User: I want to learn what the surface of this target asks of an antibody that covers it. The target is a DUF4352 domain-containing protein from Nocardioides, and the binder is an Fv, a heavy and a light variable domain.
Target sequence: MRVQVDPPEQFTPSSWIERRPGAPMRLRVSVRNGTEEEWNPSQLHLRLASGFAPTEQIFDYEQDVIARPEDRVPAGGSVSFYVGYWVPDAERLSLEVDPGRGYQTTVVATGRQ
Starting binder, heavy then light: VH: EVQLQQSGAELVRPGASVKLSCTASGFTSRYTIIHWVKQRPEQGLEWIGRILILFSKTEYDPSFQGKATITADTSSNTAYLELSSLTSEDTAVYYCTRKKPFQAIAFAYWGQGTSVTVSS VL: DIQMTQSPASLSASVGETVTITCRASGNINNQLAWYQQKQGKSPQLLVYNANNLADGVPSRFSGSGSGTQYSLKINSLQPEDFGSYYCQHYDPSKSYTFGGGTKLEVK

Predicted complex (target, then binder):
């Protein structure tokens, strides 16, 4: 499994989203299934930290900000999707990406200026 | 292959109600959001509101509150627009539209439009 | 509450000419602006999003520009299929969606 995380970008949450402290940021995550088996993204777990602080996740379907991809990823296939968070400090971010059972967790540092 | 199919033209009397449909196909996401747009003859385009089909969660432009009611049927991936207490100002073509997934929120996909004529 | 003022309301031009349509917002819209083409009897079609990004399949003779409150759509070297109506649109998922009044582009 190969994971790529693009630099965070600020977005405008839809009117359905209750405002929380911090800046609303989304991150594009790309996962390539380099294994010989289908990957089920229902096992995917993501966590963003702003410095040492946890962040609250945003689910904004109008902005394509979701929890995880909906479809299984065939062997050799790829998927890209947005995850979103209320970020108090965007300068030091780390995204933990756990694709699930049998795969190594990746931690990606991002948000630097 | 991505399609928004709208119901057929309506000829209705003042004071009646009408219910228009828009069925989305060729999309894989259950989080379909359908927007409704009005276009009166020789007039511009007006945003009416939107619905997230899965949760029937709606939002309306304030000028259409009380006039328009947007509902959905999740099993058929269909949004509905009901217009009440029809007047000549409601004579228009009504479009359903959707943004392209994973792109800007501009409306990339449009239904063919449903003509509503309110005759007295 | 953002209002969109589009100009001109109508425009006559010949094939091969270059035309510019403008859209003014009543406040800063931060490039959250689209342009649509609507041919007679058809649904609108997206041309430009985020002020200056061409939608898929749109010919390169179309270009969007602007910032803040002033935006433009430019059509270089008009083709016969370019005649029709054009609309700008401000989109703000936190508030609402507002269209300009439209520009009818007619053959001279």
């Amino acid at each position: 499994m190969r994971v790529q995380v693009d630099p965070p970008e600020q977005f405008t949450p839809s009117s359905w989203i209750e405002r929380r402290p911090g800046a609303p940021m989304r991150l594009r995550v790309s996962v390539r299934n380099g294994t010989e088996e289908e990957w089920n993204p229902s096992q995917l777990h993501l966590r963003l930290a702003s410095g040492f602080a946890p962040t609250e996740q945003i689910f904004d379907y109008e902005q394509d900000v979701i929890a995880r991809p909906e479809d299984r990823v065939p062997a050799g296939g790829s998927v890209s999707f947005y995850v979103g968070y209320w970020v108090p400090d965007a300068e030091r971010l780390s995204l933990e990406v756990d694709p699930g059972r049998g795969y190594q967790t990746t931690v990606v540092a991002t948000g630097r200026q | 292959e991505v399609q928004l199919q709208q119901s057929g033209a309506e000829l209705v009397r003042p004071g009646a109600s009408v219910k228009l449909s828009c069925t989305a196909s060729g999309f894989t996401s259950r989080y379909t959001i359908i927007h409704w747009v009005k276009q009166r003859p020789e007039q511009g385009l007006e945003w009416i509101g939107r619905i997230l089909i899965l949760f029937s969660k709606t939002e309306y432009d304030p000028s259409f509150q009380g006039k328009a009611t947007i509902t959905a049927d999740t099993s058929s991936n269909t949004a509905y627009l009901e217009l009440s207490s029809l007047t000549s100002e409601d004579t228009a073509v009504y479009y359903c539209t959707r943004k392209k997934p994973f792109q800007a929120i501009a409306f990339a996909y449009w239904g063919q439009g449903t003509s509503v004529t309110v005759s007295s | 509450d953002i209002q969109m003022t589009q100009s001109p309301a109508s425009l006559s031009a010949s094939v091969g000419e270059t035309v510019t349509i403008t859209c003014r917002a009543s406040g800063n819209i931060n490039n959250q602006l689209a342009w649509y083409q609507q041919k007679q009897g058809k649904s609108p079609q997206l041309l430009v999003y985020n002020a200056n990004n061409l939608a898929d399949g749109v010919p390169s003779r179309f270009s969007g520009s602007g910032s803040g409150t002033q935006y433009s759509l430019k059509i270089n070297s008009l083709q016969p299929e370019d005649f029709g109506s054009y609309y700008c649109q401000h989109y703000d998922p936190s508030k609402s969606y507002t269209f300009g009044g439209g520009t009818k582009l007619e053959v001279k």
What does the binder sit on?

Model: It covers a patch made mostly of target loops: Thr12 to Trp16, Tyr61 to Asp64, and Glu70 with Asp71. Strand residues Arg28 and Ser80 to Tyr82 lie at the edge. Two features stand out: an exposed aromatic, Trp16, and a cluster of acids, Glu62, Asp64 and Glu70.

The heavy chain does most of the work. Its Arg50 pairs with target Glu62, its Lys99 pairs with target Asp64, and its Leu52 lies against target Trp16. The light chain adds Pro93, next to target Thr12 and Ser14. Binder residues are counted sequentially along each chain, not in an antibody scheme.

Everything here, structures and outcomes alike, is computed; no assay stands behind it. "The parent" means the best design so far, which at first is the starting one.

User: Begin with heavy T58A. Could you advise me whether it weakens or strengthens the predicted grip on the target?

Model: Neither; the T58A variant is predicted to hold about as well as the parent, which stays in place. Heavy Thr58, in CDR-H2, makes only slight contact with target Trp16, and Ala58 makes no steady contact at all. Neighbouring heavy Glu59 gains a hydrogen bond to Trp16 in the model. The likely reason for the level result is that the threonine side chain had little to lose.

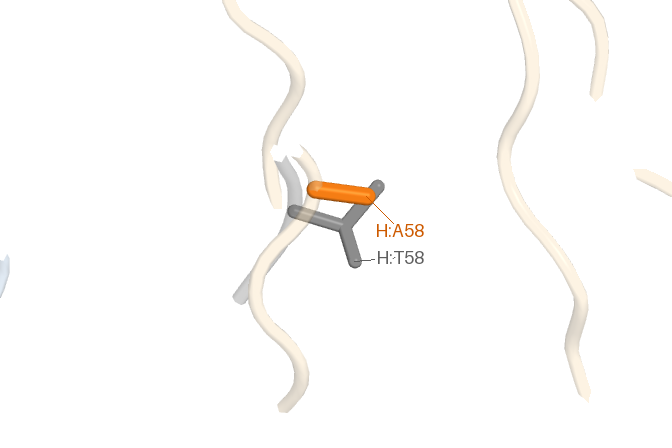
Close-up of heavy T58A, with the old side chain gray and the new one orange; target residues are blue in these views, but none is close enough to be drawn here. Dashes in these pictures mark polar contacts in a single prediction; the discussion ignores those that don't recur across predictions.

User: Now the light chain. Could P93Y cost the binder some of its predicted grip?

Model: Yes, the modelled grip loosens, and the parent is kept. Light Pro93, in CDR-L3, rests against target Thr12 and Ser14 and shares a backbone-to-backbone hydrogen bond with target Ser15. With Tyr93 the model gives no placement reliable enough to read contacts from. Tyrosine is much bulkier than proline, so crowding at this close-fitting spot is a reasonable inference.

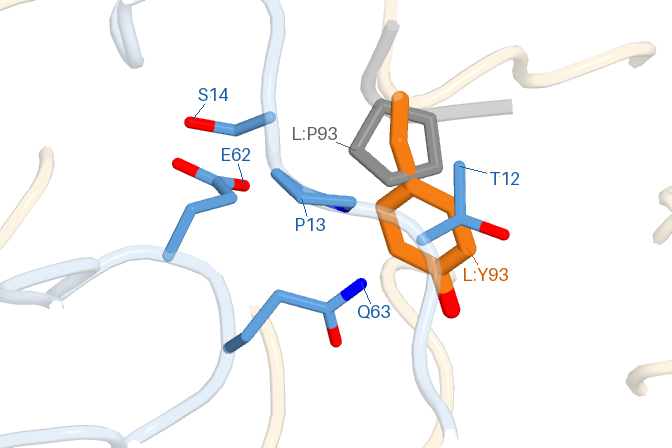
Close-up of light P93Y, with target residues Thr12, Pro13, Ser14, Glu62 and Gln63.

User: Does heavy K99L compromise predicted binding relative to the parent?

Model: Yes, it compromises it severely in the predictions, so Lys99 stays. This CDR-H3 lysine forms a salt bridge with target Asp64 and also lies against target Glu62. Leucine is similar in length but carries no charge, so it cannot form that salt bridge. The loss of a positive charge facing two acids probably explains much of the drop, though the variant's own pose is too uncertain to show what replaces the contact.

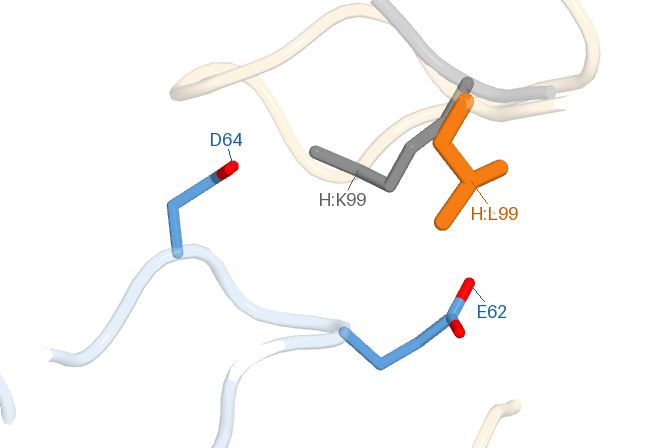
Close-up of heavy K99L, the variant laid onto the earlier design's pose, with target residues Glu62 and Asp64.

User: Say what heavy L52E is predicted to do to the interaction with the target.

Model: It loosens the interaction by a wide margin, according to the model, and the parent is unchanged. Leu52, in CDR-H2, presses its greasy side chain against target Trp16. Glu52 is negatively charged and water-loving, a poor partner for a large aromatic surface, which is the likely problem. No dependable pose emerges for the variant, so its new contacts cannot be described.

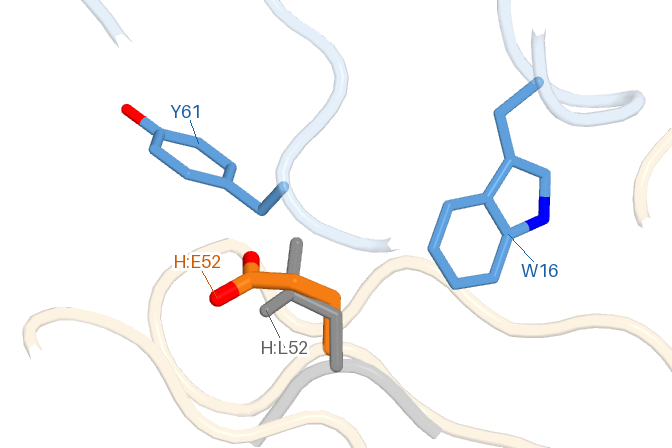
Close-up of heavy L52E, with target residues Trp16 and Tyr61.

User: Does heavy I105L strengthen the predicted binding of the binder to the target?

Model: Yes, binding is predicted to be stronger, by a clear step, and the I105L variant becomes the new parent. Ile105, in CDR-H3, only grazes target Glu62 and Gln63. Leu105 settles more fully against Glu62. The two side chains have the same atoms in a different branching pattern, so the gain probably comes from shape rather than from added bulk or greasiness.

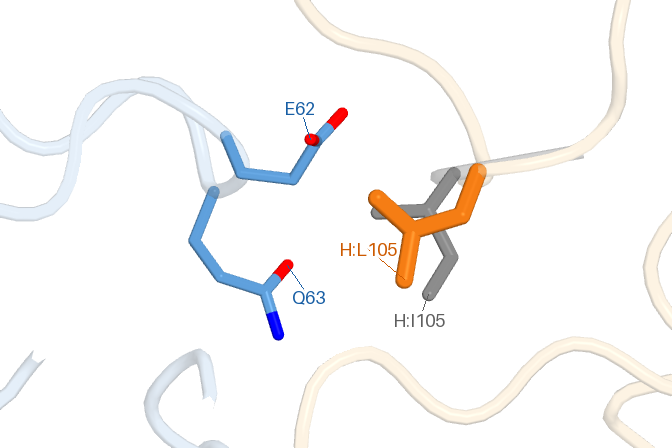
Close-up of heavy I105L, with target residues Glu62 and Gln63.

User: On that new parent, true or false: heavy P101T would boost the predicted affinity for the target.

Model: False; predicted affinity stays level, and Pro101 is retained. This CDR-H3 residue touches target Asp64 only lightly, and so does Thr101. Elsewhere heavy Arg50 packs more closely on target Glu62, but that brings no visible benefit in the ranking. A slight contact exchanged for another slight contact fits the flat result.

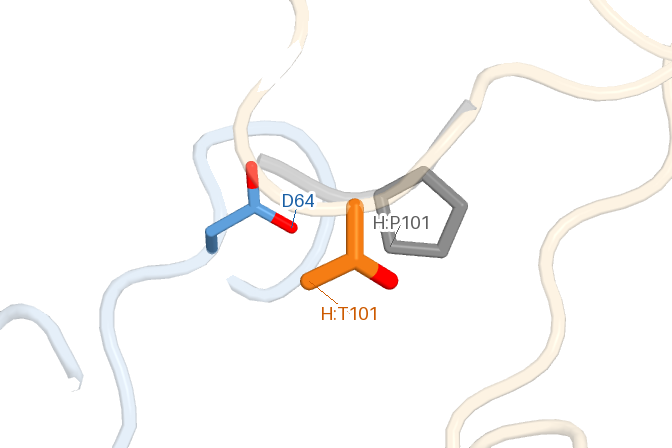
Close-up of heavy P101T, with target residue Asp64.

User: What about heavy R30K: does the substitution weaken or strengthen the modelled grip?

Model: Neither, the expected grip is essentially unchanged, and the parent still carries Arg30. In CDR-H1, residue 30 forms a hydrogen bond to target Glu70 through its backbone, not its side chain. Lys30 keeps that same bond. It also keeps the positive charge near an acidic residue, so a neutral outcome makes chemical sense.

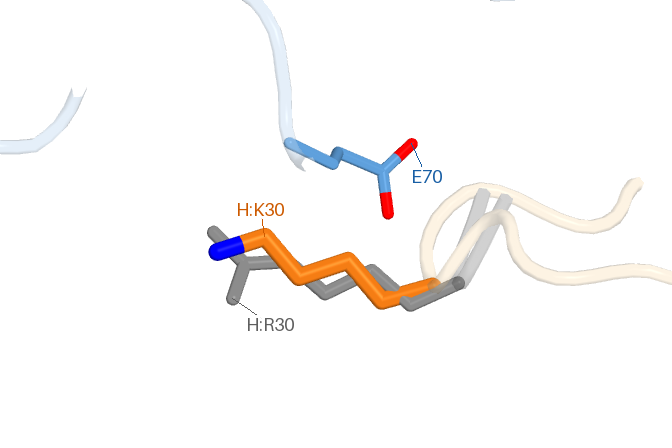
Close-up of heavy R30K, with target residue Glu70.

User: Go back to the position that changed the parent. Could heavy L105P cost the binder some of its predicted grip?

Model: Yes, the grip is predicted to loosen, and Leu105 remains. Pro105 only brushes target Glu62, where Leu105 lies firmly against it. The light chain also loses something: its Pro93 no longer packs on target Thr12 in the model. Proline's compact ring has less reach than leucine's side chain, which may account for the thinner contact with Glu62.

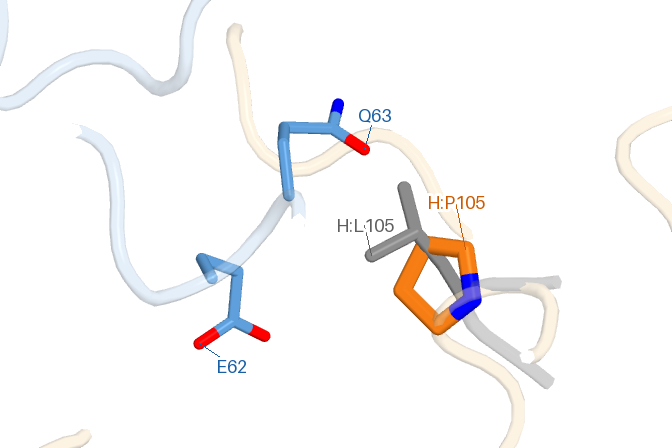
Close-up of heavy L105P, with target residues Glu62 and Gln63.

User: Does heavy Q103H compromise predicted binding relative to the parent?

Model: No, it is predicted to match the parent, which is left as it is. Gln103, in CDR-H3, lies at the fringe of the interface, with a faint contact to target Asp64, and His103 does much the same. Heavy Phe55 picks up packing on target Tyr61, yet the ranking does not move. Both side chains are polar and both stay peripheral, which probably explains the tolerance.

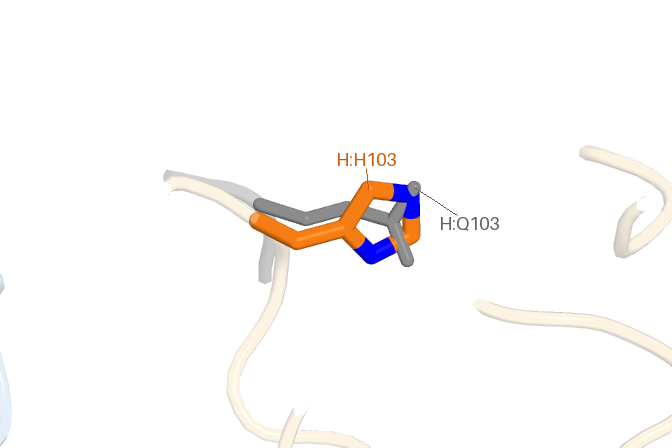
Close-up of heavy Q103H, with no target residue close enough to be drawn.

User: Say what light S94F is predicted to do to the interaction.

Model: It loosens it greatly in the predictions, so Ser94 stays. This CDR-L3 serine sits lightly over target Thr12, Pro13, Ser14 and Ser15. Its contacts are weak, but it is close to all four. Phenylalanine is far larger, and a clash with this stretch is the likely cause. The modelled pose is too unsure to confirm that.

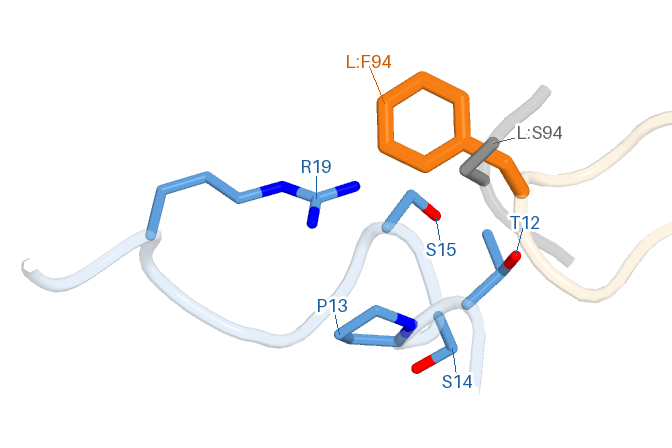
Close-up of light S94F, with target residues Thr12, Pro13, Ser14, Ser15 and Arg19.

User: Does heavy R50L strengthen the predicted binding to the target?

Model: No, predicted binding gets much weaker, and the parent keeps Arg50. This CDR-H2 arginine does three jobs at once: a salt bridge with target Glu62, a hydrogen bond to target Ser15, and packing against target Trp16. Leucine could offer greasy contact but neither the charge nor the hydrogen bond. Losing those polar links is the probable reason, although the variant yields no trustworthy pose.

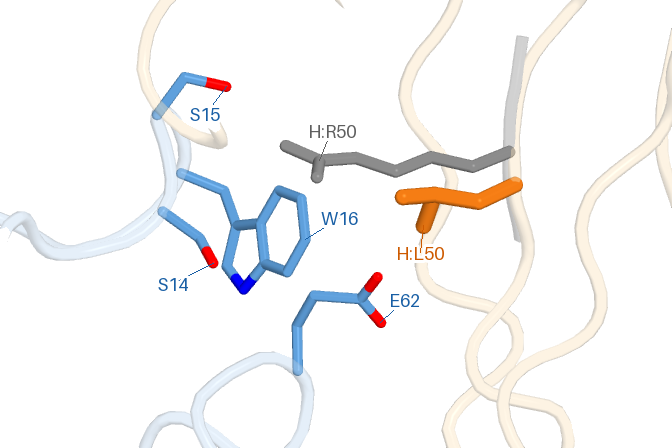
Close-up of heavy R50L, with target residues Ser14, Ser15, Trp16 and Glu62.

User: The parent has changed since light P93Y was first asked about. True or false: on the present parent, P93Y would boost predicted affinity.

Model: False; predicted affinity goes down, this time by a large margin, and Pro93 is kept. The proline has the same contacts as before: packing on target Thr12 and Ser14, and the backbone pairing with target Ser15. Tyr93 again has no reliably placed contacts. The improved heavy chain does not rescue the substitution, which is consistent with tyrosine being too bulky here.

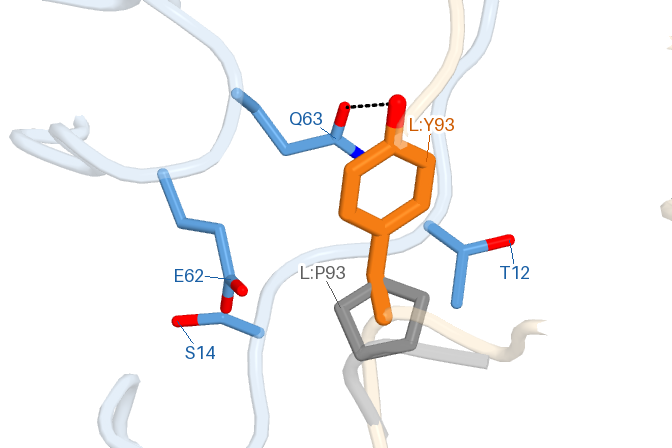
Close-up of light P93Y on the newer parent, with target residues Thr12, Ser14, Glu62 and Gln63.

User: Turning to heavy F102H, does it weaken or strengthen the modelled grip on the target?

Model: It weakens it, according to the predictions, and Phe102 remains in the parent. In this parent, CDR-H3 residue Phe102 packs on target Asp64 and Tyr82, and its backbone hydrogen-bonds to Asp64. His102 keeps both contacts with Asp64 but loses Tyr82. Light Tyr97 gains a hydrogen bond to target Glu62, evidently not enough to compensate. Histidine is more polar than phenylalanine, so it may suit the Tyr82 side less well.

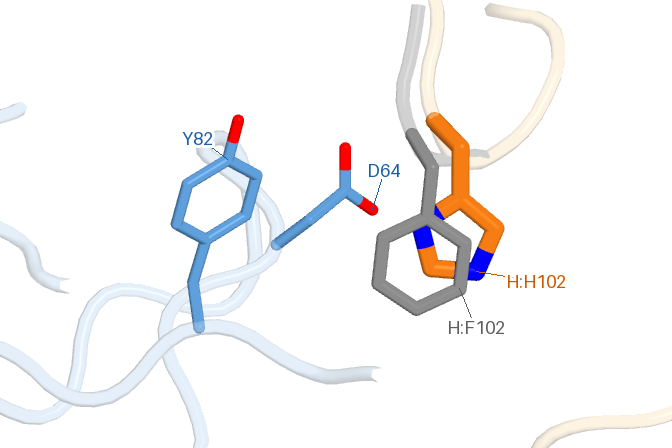
Close-up of heavy F102H, with target residues Asp64 and Tyr82.

User: Could heavy R50I, another uncharged replacement for Arg50, cost the binder some of its predicted grip?

Model: Yes, the predicted grip loosens heavily, and the arginine stays. Ile50, like Leu50, cannot make the salt bridge with target Glu62 or the side-chain hydrogen bond to target Ser15. Two different greasy side chains now fail at this position, which supports the inference that arginine's charge and polarity matter here. As with leucine, the new pose is too uncertain to interpret.

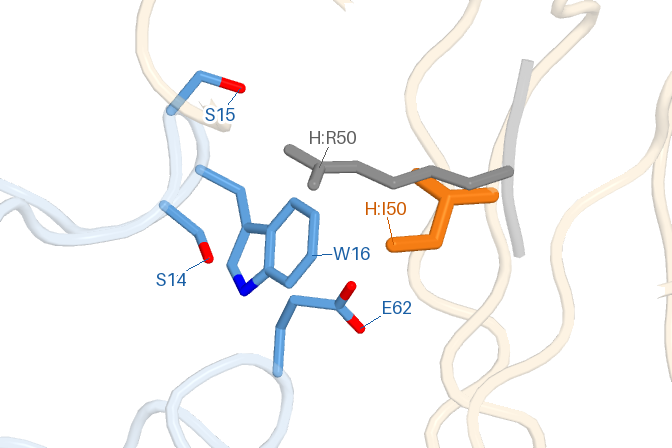
Close-up of heavy R50I, with target residues Ser14, Ser15, Trp16 and Glu62.

User: Does heavy F102M compromise predicted binding relative to the parent?

Model: No, it is a predicted improvement, and a clear one; the F102M variant becomes the new parent, with Leu105 still in place. Met102 keeps the backbone hydrogen bond to target Asp64 and the packing on Asp64 and Tyr82, then adds target Phe81. Methionine is greasy, like phenylalanine, but flexible and unringed, which may let it settle against both aromatics.

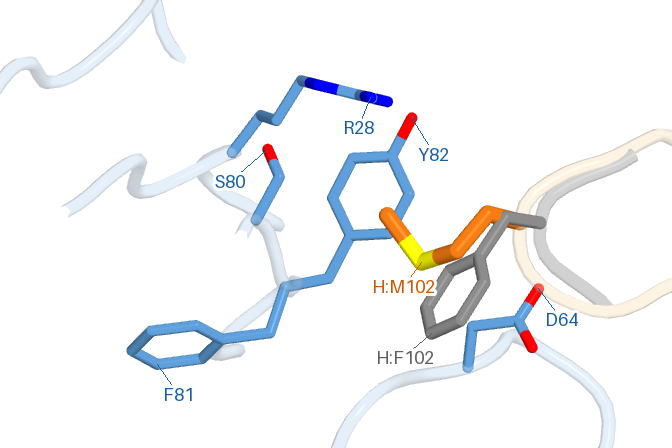
Close-up of heavy F102M, with target residues Arg28, Asp64, Ser80, Phe81 and Tyr82.

User: Say what light P93H is predicted to do to the interaction with the target.

Model: It loosens the interaction strongly in the model, and the parent holds. His93 does find partners: it keeps the backbone pairing with target Ser15, packs on target Thr12 and Gln63, and hydrogen-bonds to Gln63. Light Tyr97 also gains a hydrogen bond to target Glu62. Against that, packing on target Ser14 disappears, and heavy Ser29 and His35 lose their hydrogen bonds to target Glu70 and Glu62. The larger side chain may disturb how the binder sits, but the contacts alone don't settle why the drop is so large.

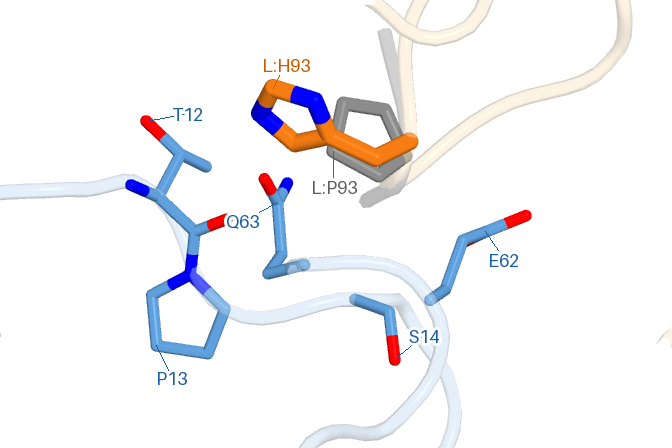
Close-up of light P93H, with target residues Thr12, Pro13, Ser14, Glu62 and Gln63.

User: And light Y97W: does it strengthen the predicted binding?

Model: No, binding is predicted to stay about the same, and Tyr97 is retained. This CDR-L3 residue has only a marginal contact with target Glu62, and Trp97 is no different. One large aromatic replaces another at the margin, so little change is unsurprising.

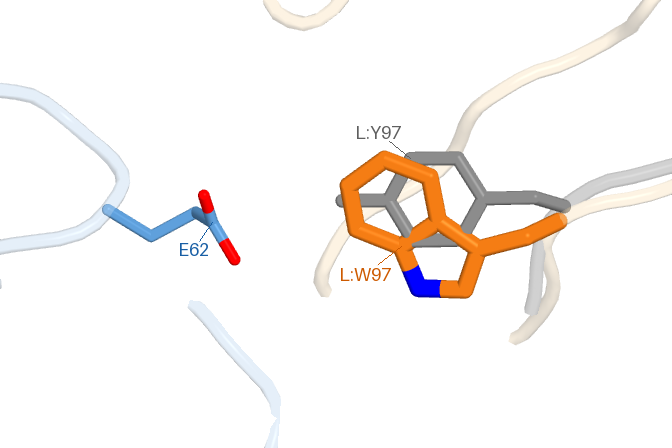
Close-up of light Y97W, with target residue Glu62.

User: Which design is the overall best, then, and what does it look like?

Model: It is the current parent, the starting Fv with heavy I105L/F102M. It is predicted to be far better than the start, though confidence in its modelled interface is only moderate.
Final binder, heavy then light: VH: EVQLQQSGAELVRPGASVKLSCTASGFTSRYTIIHWVKQRPEQGLEWIGRILILFSKTEYDPSFQGKATITADTSSNTAYLELSSLTSEDTAVYYCTRKKPMQALAFAYWGQGTSVTVSS VL: DIQMTQSPASLSASVGETVTITCRASGNINNQLAWYQQKQGKSPQLLVYNANNLADGVPSRFSGSGSGTQYSLKINSLQPEDFGSYYCQHYDPSKSYTFGGGTKLEVK

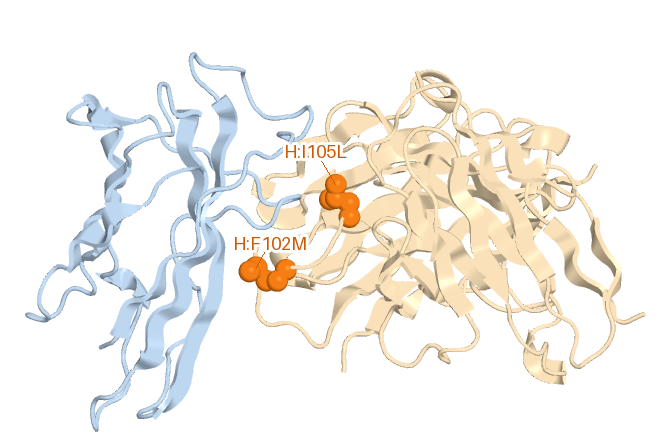
The whole final complex, with the target pale blue, the binder pale orange, and the side chains that differ from the start shown as orange spheres.

User: So what does this target want from a binder?

Model: The predictions favor positive charge facing the acids. Heavy Arg50 should stay arginine, since leucine and isoleucine both fail there, and heavy Lys99 should keep its charge opposite target Asp64, although only leucine was tried in its place. Heavy position 52 favors a greasy side chain against target Trp16, and a negative charge there is to be avoided.

In CDR-H3, position 105 favors leucine over isoleucine or proline, for its fuller contact with target Glu62. Position 102 favors flexible, greasy methionine, which reaches target Phe81 and Tyr82; phenylalanine is predicted to be second best and histidine worse.

On the light chain, the predictions favor a compact residue close to target Thr12 to Ser15. Proline at 93 outranks tyrosine and histidine, and serine at 94 outranks phenylalanine. The histidine case is a useful warning: new hydrogen bonds do not guarantee a better design if contacts elsewhere are lost.

Heavy positions 30, 58, 101 and 103 and light 97 tolerate the single swaps tried, so they look like places to adjust other properties, with care. Heavy Ser29, Tyr31, Ile33, His35, Lys57 and Glu59 also touch the target in the final model, but no substitution tests them, so their importance remains open.